# Nanobody variants against a nucleotidyltransferase domain-containing protein

The target is a nucleotidyltransferase domain-containing protein from Eubacteriales, possibly just one domain of it. The nanobody's site centres on a helix, the loop that follows it and a strand beyond.

Target sequence: MNVNSFNKEIDYIKKQLIEKFNPKEIILFGSVAKGIFREDSDIDLCIIKDTMNKRELLTNIYVNIESNIPFDLVLYTNEEWNNCINDKSSFAYSIINTGVKIYG

Starting nanobody: EVQLVESGGGLVQAGGSLRLSCAASGFPSITRNMGWYRQAPGKQRVVVASIFGESITYYPDSVKGRFTISRDNAKNTVYLQMNSLKPEDTAVYYCAKIVSPPNPENNHWGQGTQVTVSS

Co-folded model of the target and the binder:
Amino acid sequence: MNVNSFNKEIDYIKKQLIEKFNPKEIILFGSVAKGIFREDSDIDLCIIKDTMNKRELLTNIYVNIESNIPFDLVLYTNEEWNNCINDKSSFAYSIINTGVKIYG
Amino acid sequence: EVQLVESGGGLVQAGGSLRLSCAASGFPSITRNMGWYRQAPGKQRVVVASIFGESITYYPDSVKGRFTISRDNAKNTVYLQMNSLKPEDTAVYYCAKIVSPPNPENNHWGQGTQVTVSS
């Protein structure tokens, strides 16, 4: 698996996410965002989207998005995201400071 | 090399219960997205339970409320608790490392374990 294969797959996942779920923002994070590519690397995506039921939305995304590379999702509502990105101890703070915004 | 080994299958009377286990090896840590699928004779392999990350689960209506998927990260093991079993649940059950649910052909599969539910 090489850089071009990961970038192509990220774009494929991104286009489906936008089309099917209309998120406010998508951020790539984790090892792939840092340019570290291993054969067993997963694509880590943070999604900002308002929902009344985070569990239901995550389930729907997982069961409807096609990919050739395993991906993992973290979901924040807009309010949660804005509150968390100002807290240096939060996971969201790490995502916004080390990730790559790919949509929004 | 990824290896998935199912166990816990067998013969059980209708209304009974079984617990399937899937031991994963060749991963540096617990795999994030896992599932159980089944294949009845002459039919396609279909999902019966999925777990995404720690606790996001999916079940088709045919088993919802009767089957429960869970994971034990310390043992690198995924379980399927099957309750209120029916003859229609008879199938070979496969554990899978899920790549993408719409594309099950990309999954890593175990060898399968037979579950037979008698009337």

On the target, the helix presents residues from Arg55 to Asn64, the loop runs from Ile65 to Pro70, and the strand includes Phe71 and Asp72. The binder meets them with its three variable loops, CDR1, CDR2 and CDR3. All structures and binding effects here are computed, not measured. Each mutant is built on the current lead, the best design up to that point, and every replacement is in the binder.

1. Q: Is the p.Ser55Gly mutant predicted to bind better than the starting design? A: Yes, it is predicted better and becomes the current lead. This CDR2 position hydrogen-bonds to target Arg55 through its backbone, so the bond survives removal of the side chain. Binder Phe52 loses contact with target Val63. The contacts do not explain the gain, though glycine may let the loop turn with less strain.

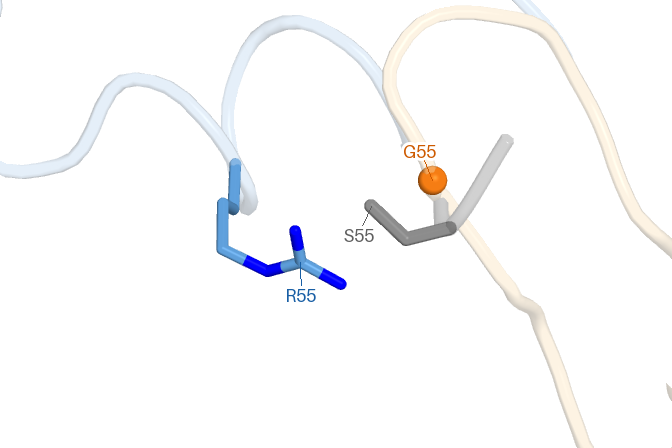
The p.Ser55Gly replacement beside target Arg55, with the old side chain in gray, the new residue in orange and target residues in blue. Dashes in these pictures mark polar contacts in a single prediction; the description keeps to bonds found in a majority of the models.

2. Q: Should I worry that p.Pro101Val might wreck binding? A: No, it is expected to enhance binding, and it is carried forward. In CDR3, proline rests against Tyr62 and Val63 of the target helix, while valine keeps only Val63. Binder Pro28 also loses touch with target Asp40. Since contact shrinks, the benefit may come from freeing the backbone of proline's constraint.

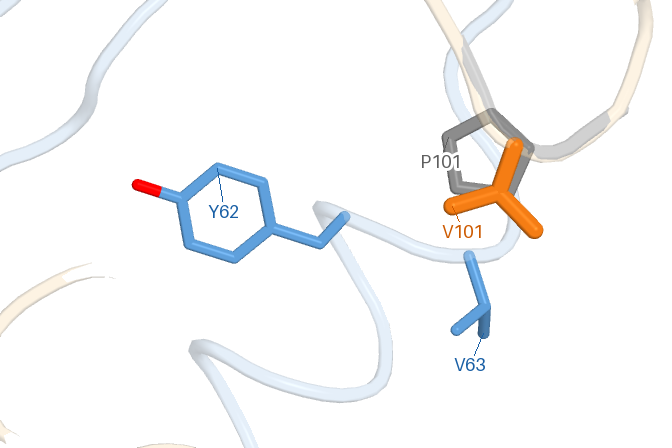
The p.Pro101Val replacement with target Tyr62 and Val63.

3. Q: Compared with the current lead, does p.Asn33Asp + p.Gly55Gln improve binding? A: No, predicted binding declines. Asn33 in CDR1 hydrogen-bonds to target Asp72 and the backbone of target Phe71. Aspartate gives up these bonds and puts a negative charge near the acidic Asp72. In CDR2, Gln55 only grazes target Arg55, without the backbone bond. Charge repulsion is a plausible cause, but the effects of the two replacements cannot be separated.

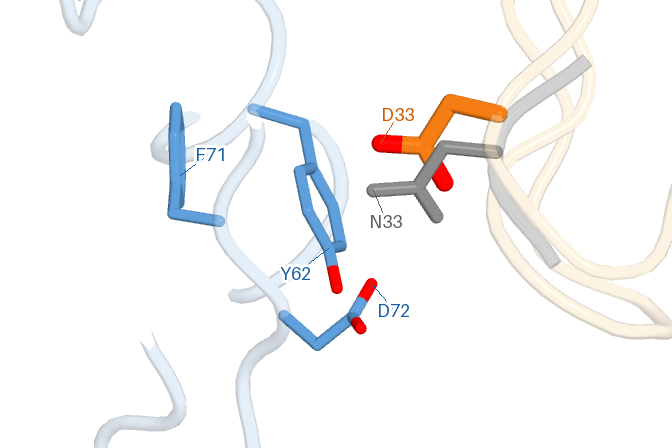
The p.Asn33Asp replacement with target Tyr62, Phe71 and Asp72.

4. Q: Is p.Asn106Tyr predicted to make the better binder here? A: No, it is predicted worse. Asn106 in CDR3 hydrogen-bonds to Asn68 in the target loop, whereas tyrosine simply lies against that residue. A bulky aromatic ring may be hard to accommodate at this polar spot.

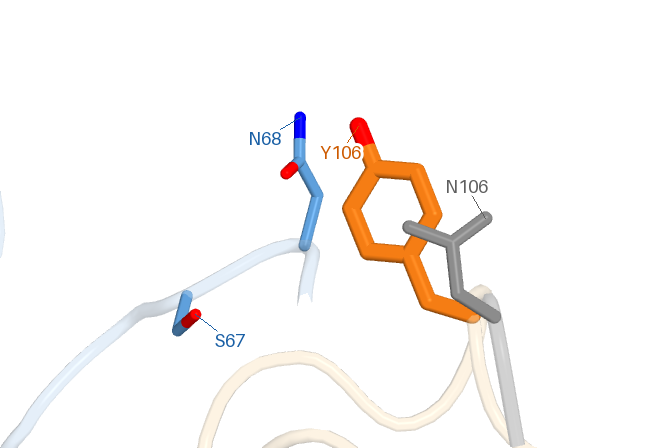
The p.Asn106Tyr replacement with target Ser67 and Asn68.

5. Q: Is there reason to fear that p.Ser100Leu harms binding? A: Yes, binding is predicted to worsen greatly. Ser100 in CDR3 nestles against target Glu66 and Ser67 and hydrogen-bonds to the backbone of target Ile65 and Ser67. The mutant cannot be placed reliably on the target, so its contacts are unknown. Leucine is larger and has no hydroxyl, which probably suits such a close approach to the backbone poorly.

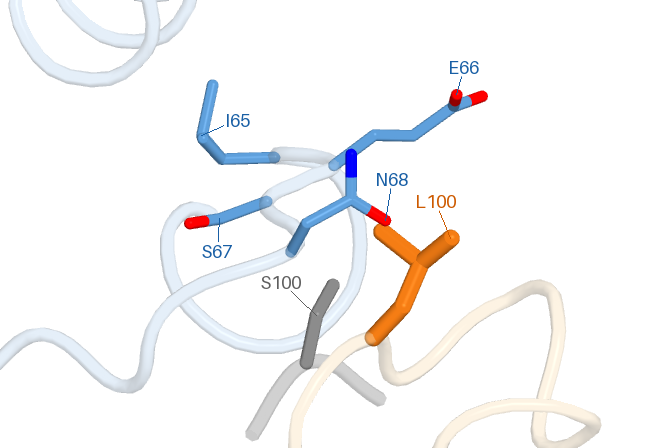
The p.Ser100Leu replacement with target Ile65, Glu66, Ser67 and Asn68.

6. Q: Does the p.Pro102Phe version bind more strongly than the current lead? A: No, modelled binding declines. Pro102 in CDR3 fits against target Val63, Asn64, Ile65 and Glu66, where the helix gives way to the loop. Phenylalanine retains only Val63, and neighbouring binder Ser100 loses its bonds to the target backbone and its contact with Glu66. Proline's compact, rigid ring may both fit this junction and position its neighbour.

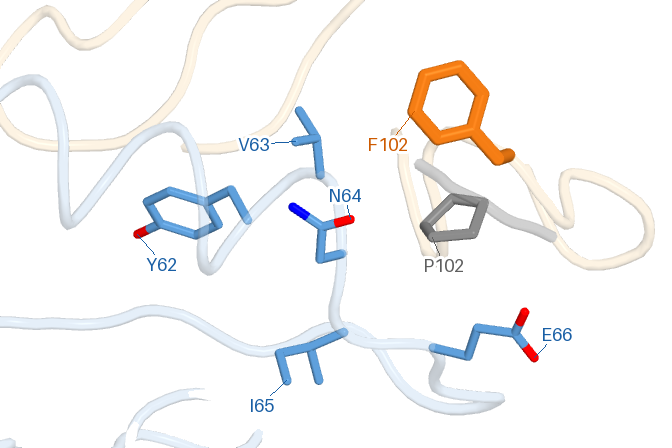
The p.Pro102Phe replacement with target residues Tyr62 through Glu66.

7. Q: Is the p.Val101Ser mutant predicted to be the stronger binder? A: No, it is predicted comparable, so valine stays. Serine keeps the contact with target Val63 and adds a hydrogen bond to the backbone of target Tyr62, while binder Ser100 loses its bond to target Ile65. The gain and loss may offset each other.

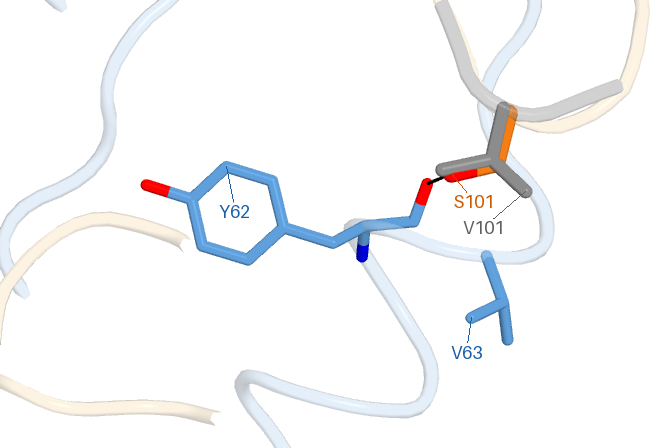
The p.Val101Ser replacement with target Tyr62 and Val63.

8. Q: I'm worried p.Gly55Tyr + p.Pro102Trp might spoil binding. Should I be? A: Yes, binding is predicted to be far worse. Binder Tyr55 preserves the backbone bond to target Arg55. Binder Trp102 touches target Val63 and bonds to its backbone, but gives up Asn64, Ile65 and Glu66. Binder Ser100 suffers the same losses as in mutant 6. That resemblance suggests trouble at position 102, although the tyrosine may contribute.

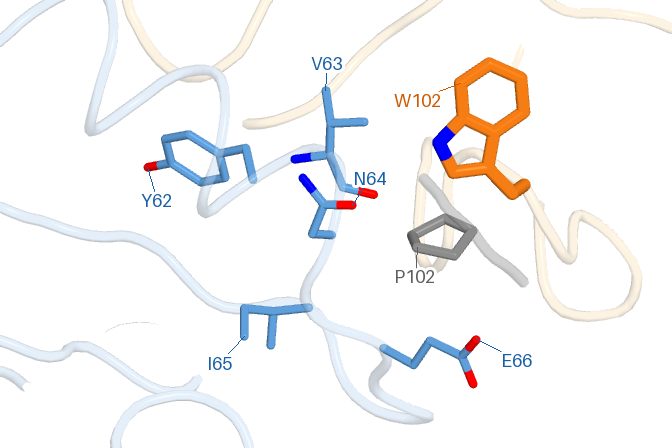
The p.Pro102Trp replacement with target residues Tyr62 through Glu66.

9. Q: Set against the current lead, does p.Pro28Thr + p.Val101Met improve binding? A: Yes, predicted binding improves, and both replacements are carried forward. In CDR1, Pro28 has no stable target contact, while threonine brushes target Arg38 and Asp40. In CDR3, methionine reaches target Tyr62 as well as Val63, though binder Ser100 loses its bond to target Ile65. A long, flexible nonpolar side chain plausibly suits this hydrophobic patch of helix, but neither replacement is tested alone.

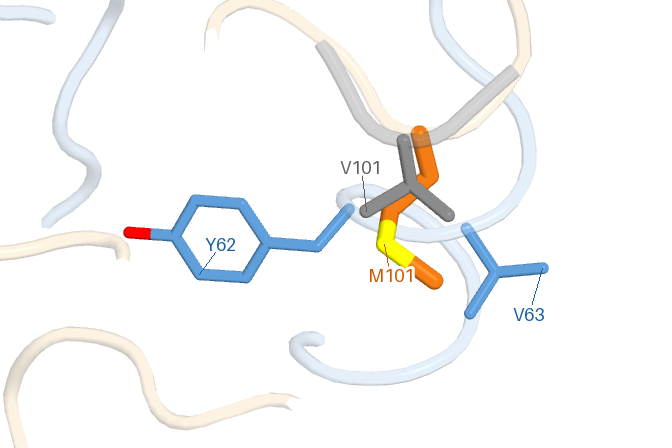
The p.Val101Met replacement with target Tyr62 and Val63.

10. Q: Is p.Asn103Val predicted to give a better binder? A: No, it is predicted comparable and is not kept. Asparagine and valine both lean on target Glu66 from this CDR3 position. The contact apparently has no need of asparagine's polar amide.

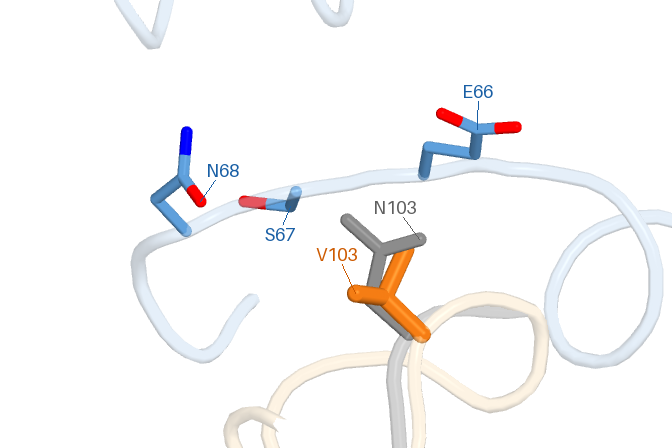
The p.Asn103Val replacement with target Glu66, Ser67 and Asn68.

11. Q: Should I be concerned that p.Asn33Tyr might damage binding? A: Yes, binding is predicted to worsen sharply. Tyrosine keeps asparagine's hydrogen-bond partners, adds a bond to the backbone of target Asp72, and presses against target Tyr62, Pro70, Phe71 and Asp72. Meanwhile, binder Met101 loses contact with Tyr62. The ring may crowd the interface and displace the methionine, so added contacts need not mean a better fit.

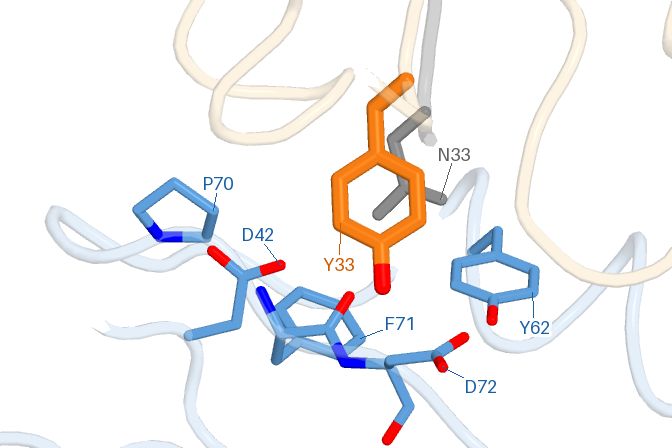
The p.Asn33Tyr replacement with target Asp42, Tyr62, Pro70, Phe71 and Asp72.

12. Q: Does the p.Asn33Ser version improve on the current lead? A: No, computed binding is on a par, and asparagine stays. Serine only skims target Phe71 and Asp72 and lacks asparagine's hydrogen bonds to them. Taken with the aspartate and tyrosine mutants, this suggests that being small and uncharged matters more here than the bonds do.

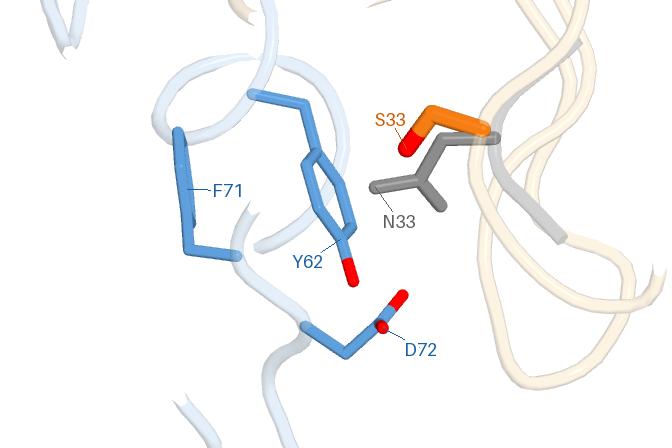
The p.Asn33Ser replacement with target Tyr62, Phe71 and Asp72.

13. Q: Is the p.Tyr58Trp mutant predicted to bind better? A: No, it is predicted about the same, so tyrosine remains. Either ring at this CDR2 position covers Thr59 and Val63 on the target helix. Binder Lys97 gains contact with target Pro70, without evident benefit. This helix face seems to accept either aromatic side chain.

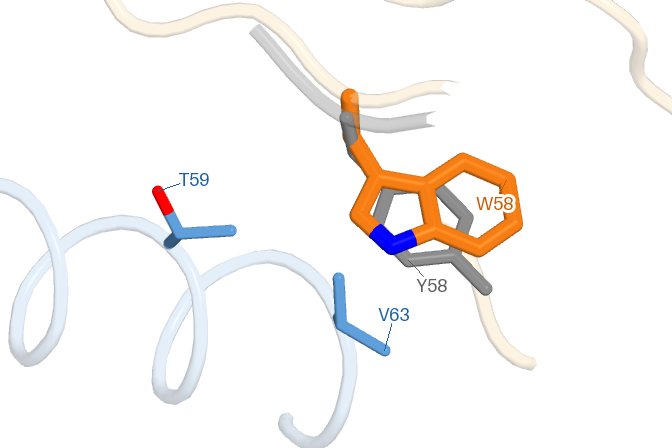
The p.Tyr58Trp replacement with target Thr59 and Val63.

14. Q: Should I worry about p.Val99Leu weakening binding? A: Yes, binding is predicted to worsen. Val99 in CDR3 sits against target Asn68, Ile69 and Pro70, and leucine loses Ile69. Binder Asn33 also loses its hydrogen bond to target Asp72, although binder Arg32 gains a salt bridge to target Asp42. The shorter valine, branched close to the backbone, probably matches the target loop better.

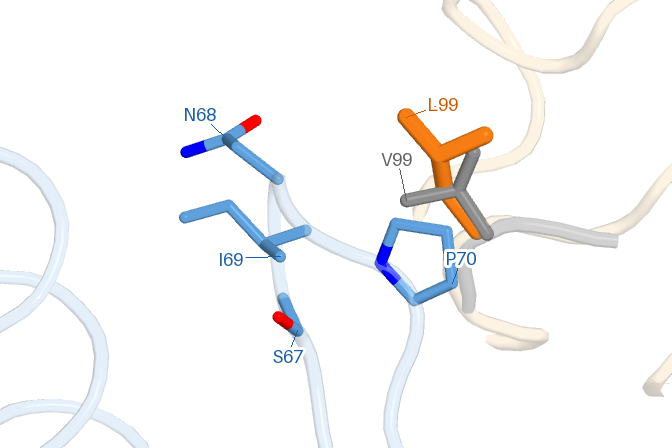
The p.Val99Leu replacement with target Ser67, Asn68, Ile69 and Pro70.

15. Q: Relative to the current lead, does p.Asn106Gly strengthen binding? A: No, predicted binding is on a par, and the replacement is not kept. Glycine gives up the hydrogen bond to target Asn68, and binder Arg32 loses its salt bridge to target Asp72. Neither interaction appears essential. The penalty in mutant 4 therefore more likely reflects tyrosine's bulk than the missing bond.

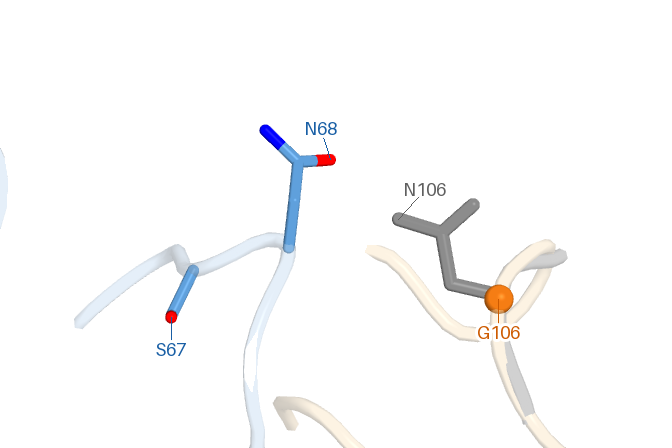
The p.Asn106Gly replacement with target Ser67 and Asn68.

16. Q: Might p.Arg32Tyr + p.Val99Leu hurt binding? A: Yes, binding is expected to worsen. Arg32 in CDR1 lies against target Asp72 and pairs with its charge, whereas the neutral tyrosine finds no lasting partner. Binder Leu99 again misses target Ile69. Because p.Val99Leu is already predicted worse alone, any cost of losing the arginine remains uncertain.

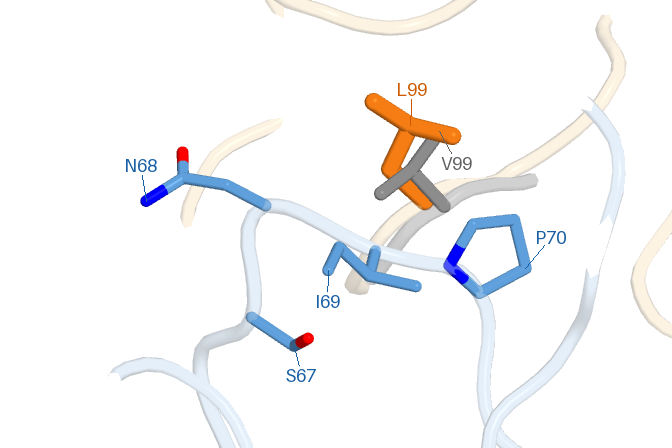
The p.Val99Leu replacement beside target residues Ser67 through Pro70.

17. Q: Does p.Pro102Ser give better binding than the current lead? A: No, modelled binding declines. Serine hydrogen-bonds to the backbone of target Val63 and Asn64, but of proline's snug contacts it keeps only Glu66. Binder Ser100 and Asn103 gain bonds to the backbone of target Ile65 and Ser67, respectively. These polar gains apparently cannot make up for proline's shape and rigidity.

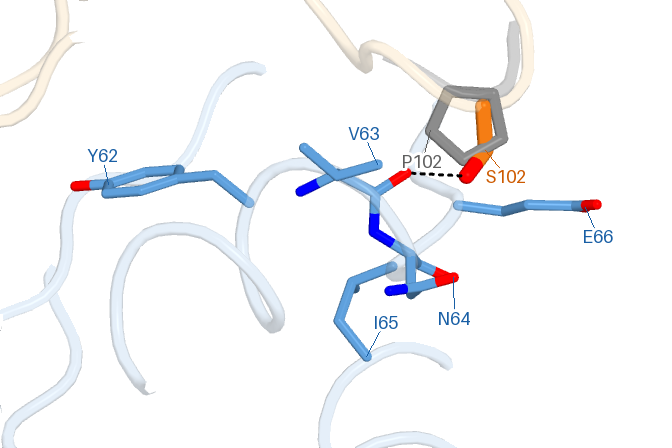
The p.Pro102Ser replacement with target residues Tyr62 through Glu66.

18. Q: Is the p.Pro102His mutant predicted to be the better binder? A: No, it is predicted far worse. Histidine touches target Asn64 and Glu66 but loses Val63 and Ile65, even as binder Ser100 regains its bond to the Ile65 backbone. Small and large substitutes both fall short at position 102, which points to a preference for proline itself, beyond size alone.

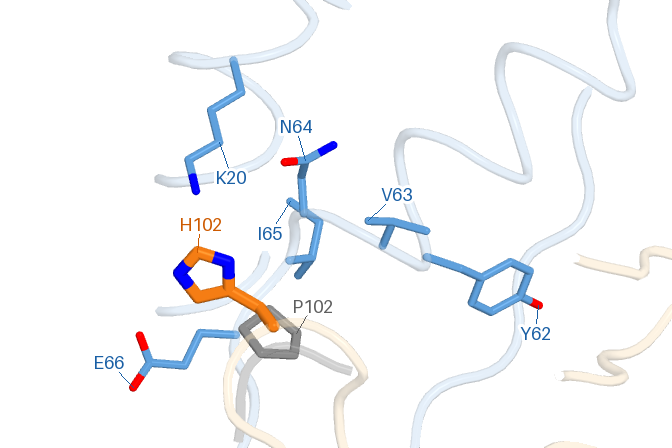
The p.Pro102His replacement with target Lys20 and Tyr62 through Glu66.

The best design overall is mutant 9, which carries p.Pro28Thr + p.Ser55Gly + p.Pro101Met relative to the start. It is predicted to bind far better than the starting nanobody, and its interface is modelled with confidence.

Final nanobody: EVQLVESGGGLVQAGGSLRLSCAASGFTSITRNMGWYRQAPGKQRVVVASIFGEGITYYPDSVKGRFTISRDNAKNTVYLQMNSLKPEDTAVYYCAKIVSMPNPENNHWGQGTQVTVSS

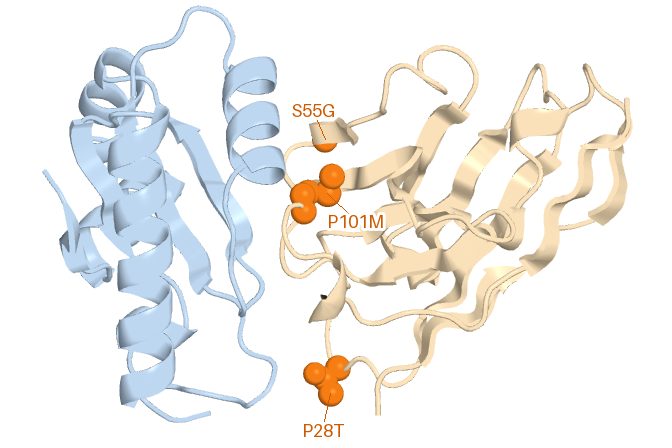
The whole final complex, with the target in pale blue, the binder in pale orange and side chains that differ from the start as orange spheres.

For this target, the predictions favor a CDR3 that closely follows the end of the helix and the adjoining loop. That means a short, branched Val99 against target Asn68 to Pro70, a small, polar Ser100 bonding to the target backbone, and a rigid Pro102 against target Val63 to Glu66. Binder position 101 is more permissive: valine is favored over proline, serine matches valine, and methionine, tested only together with Thr28, spans target Tyr62 and Val63 in the best design.

In CDR2, the predictions favor glycine at 55 and an aromatic ring at 58. Binder Phe52 and Ile56 also lie on the target helix but are never varied. In CDR1, they favor a small, neutral residue at 33, while Arg32 supplies a salt bridge of uncertain value to target Asp72. Binder position 103 tolerates valine, and 106 tolerates glycine. The predictions argue against leucine at 99 or 100, tyrosine at 33 or 106, giving up Pro102 and, more tentatively, placing a negative charge beside target Asp72.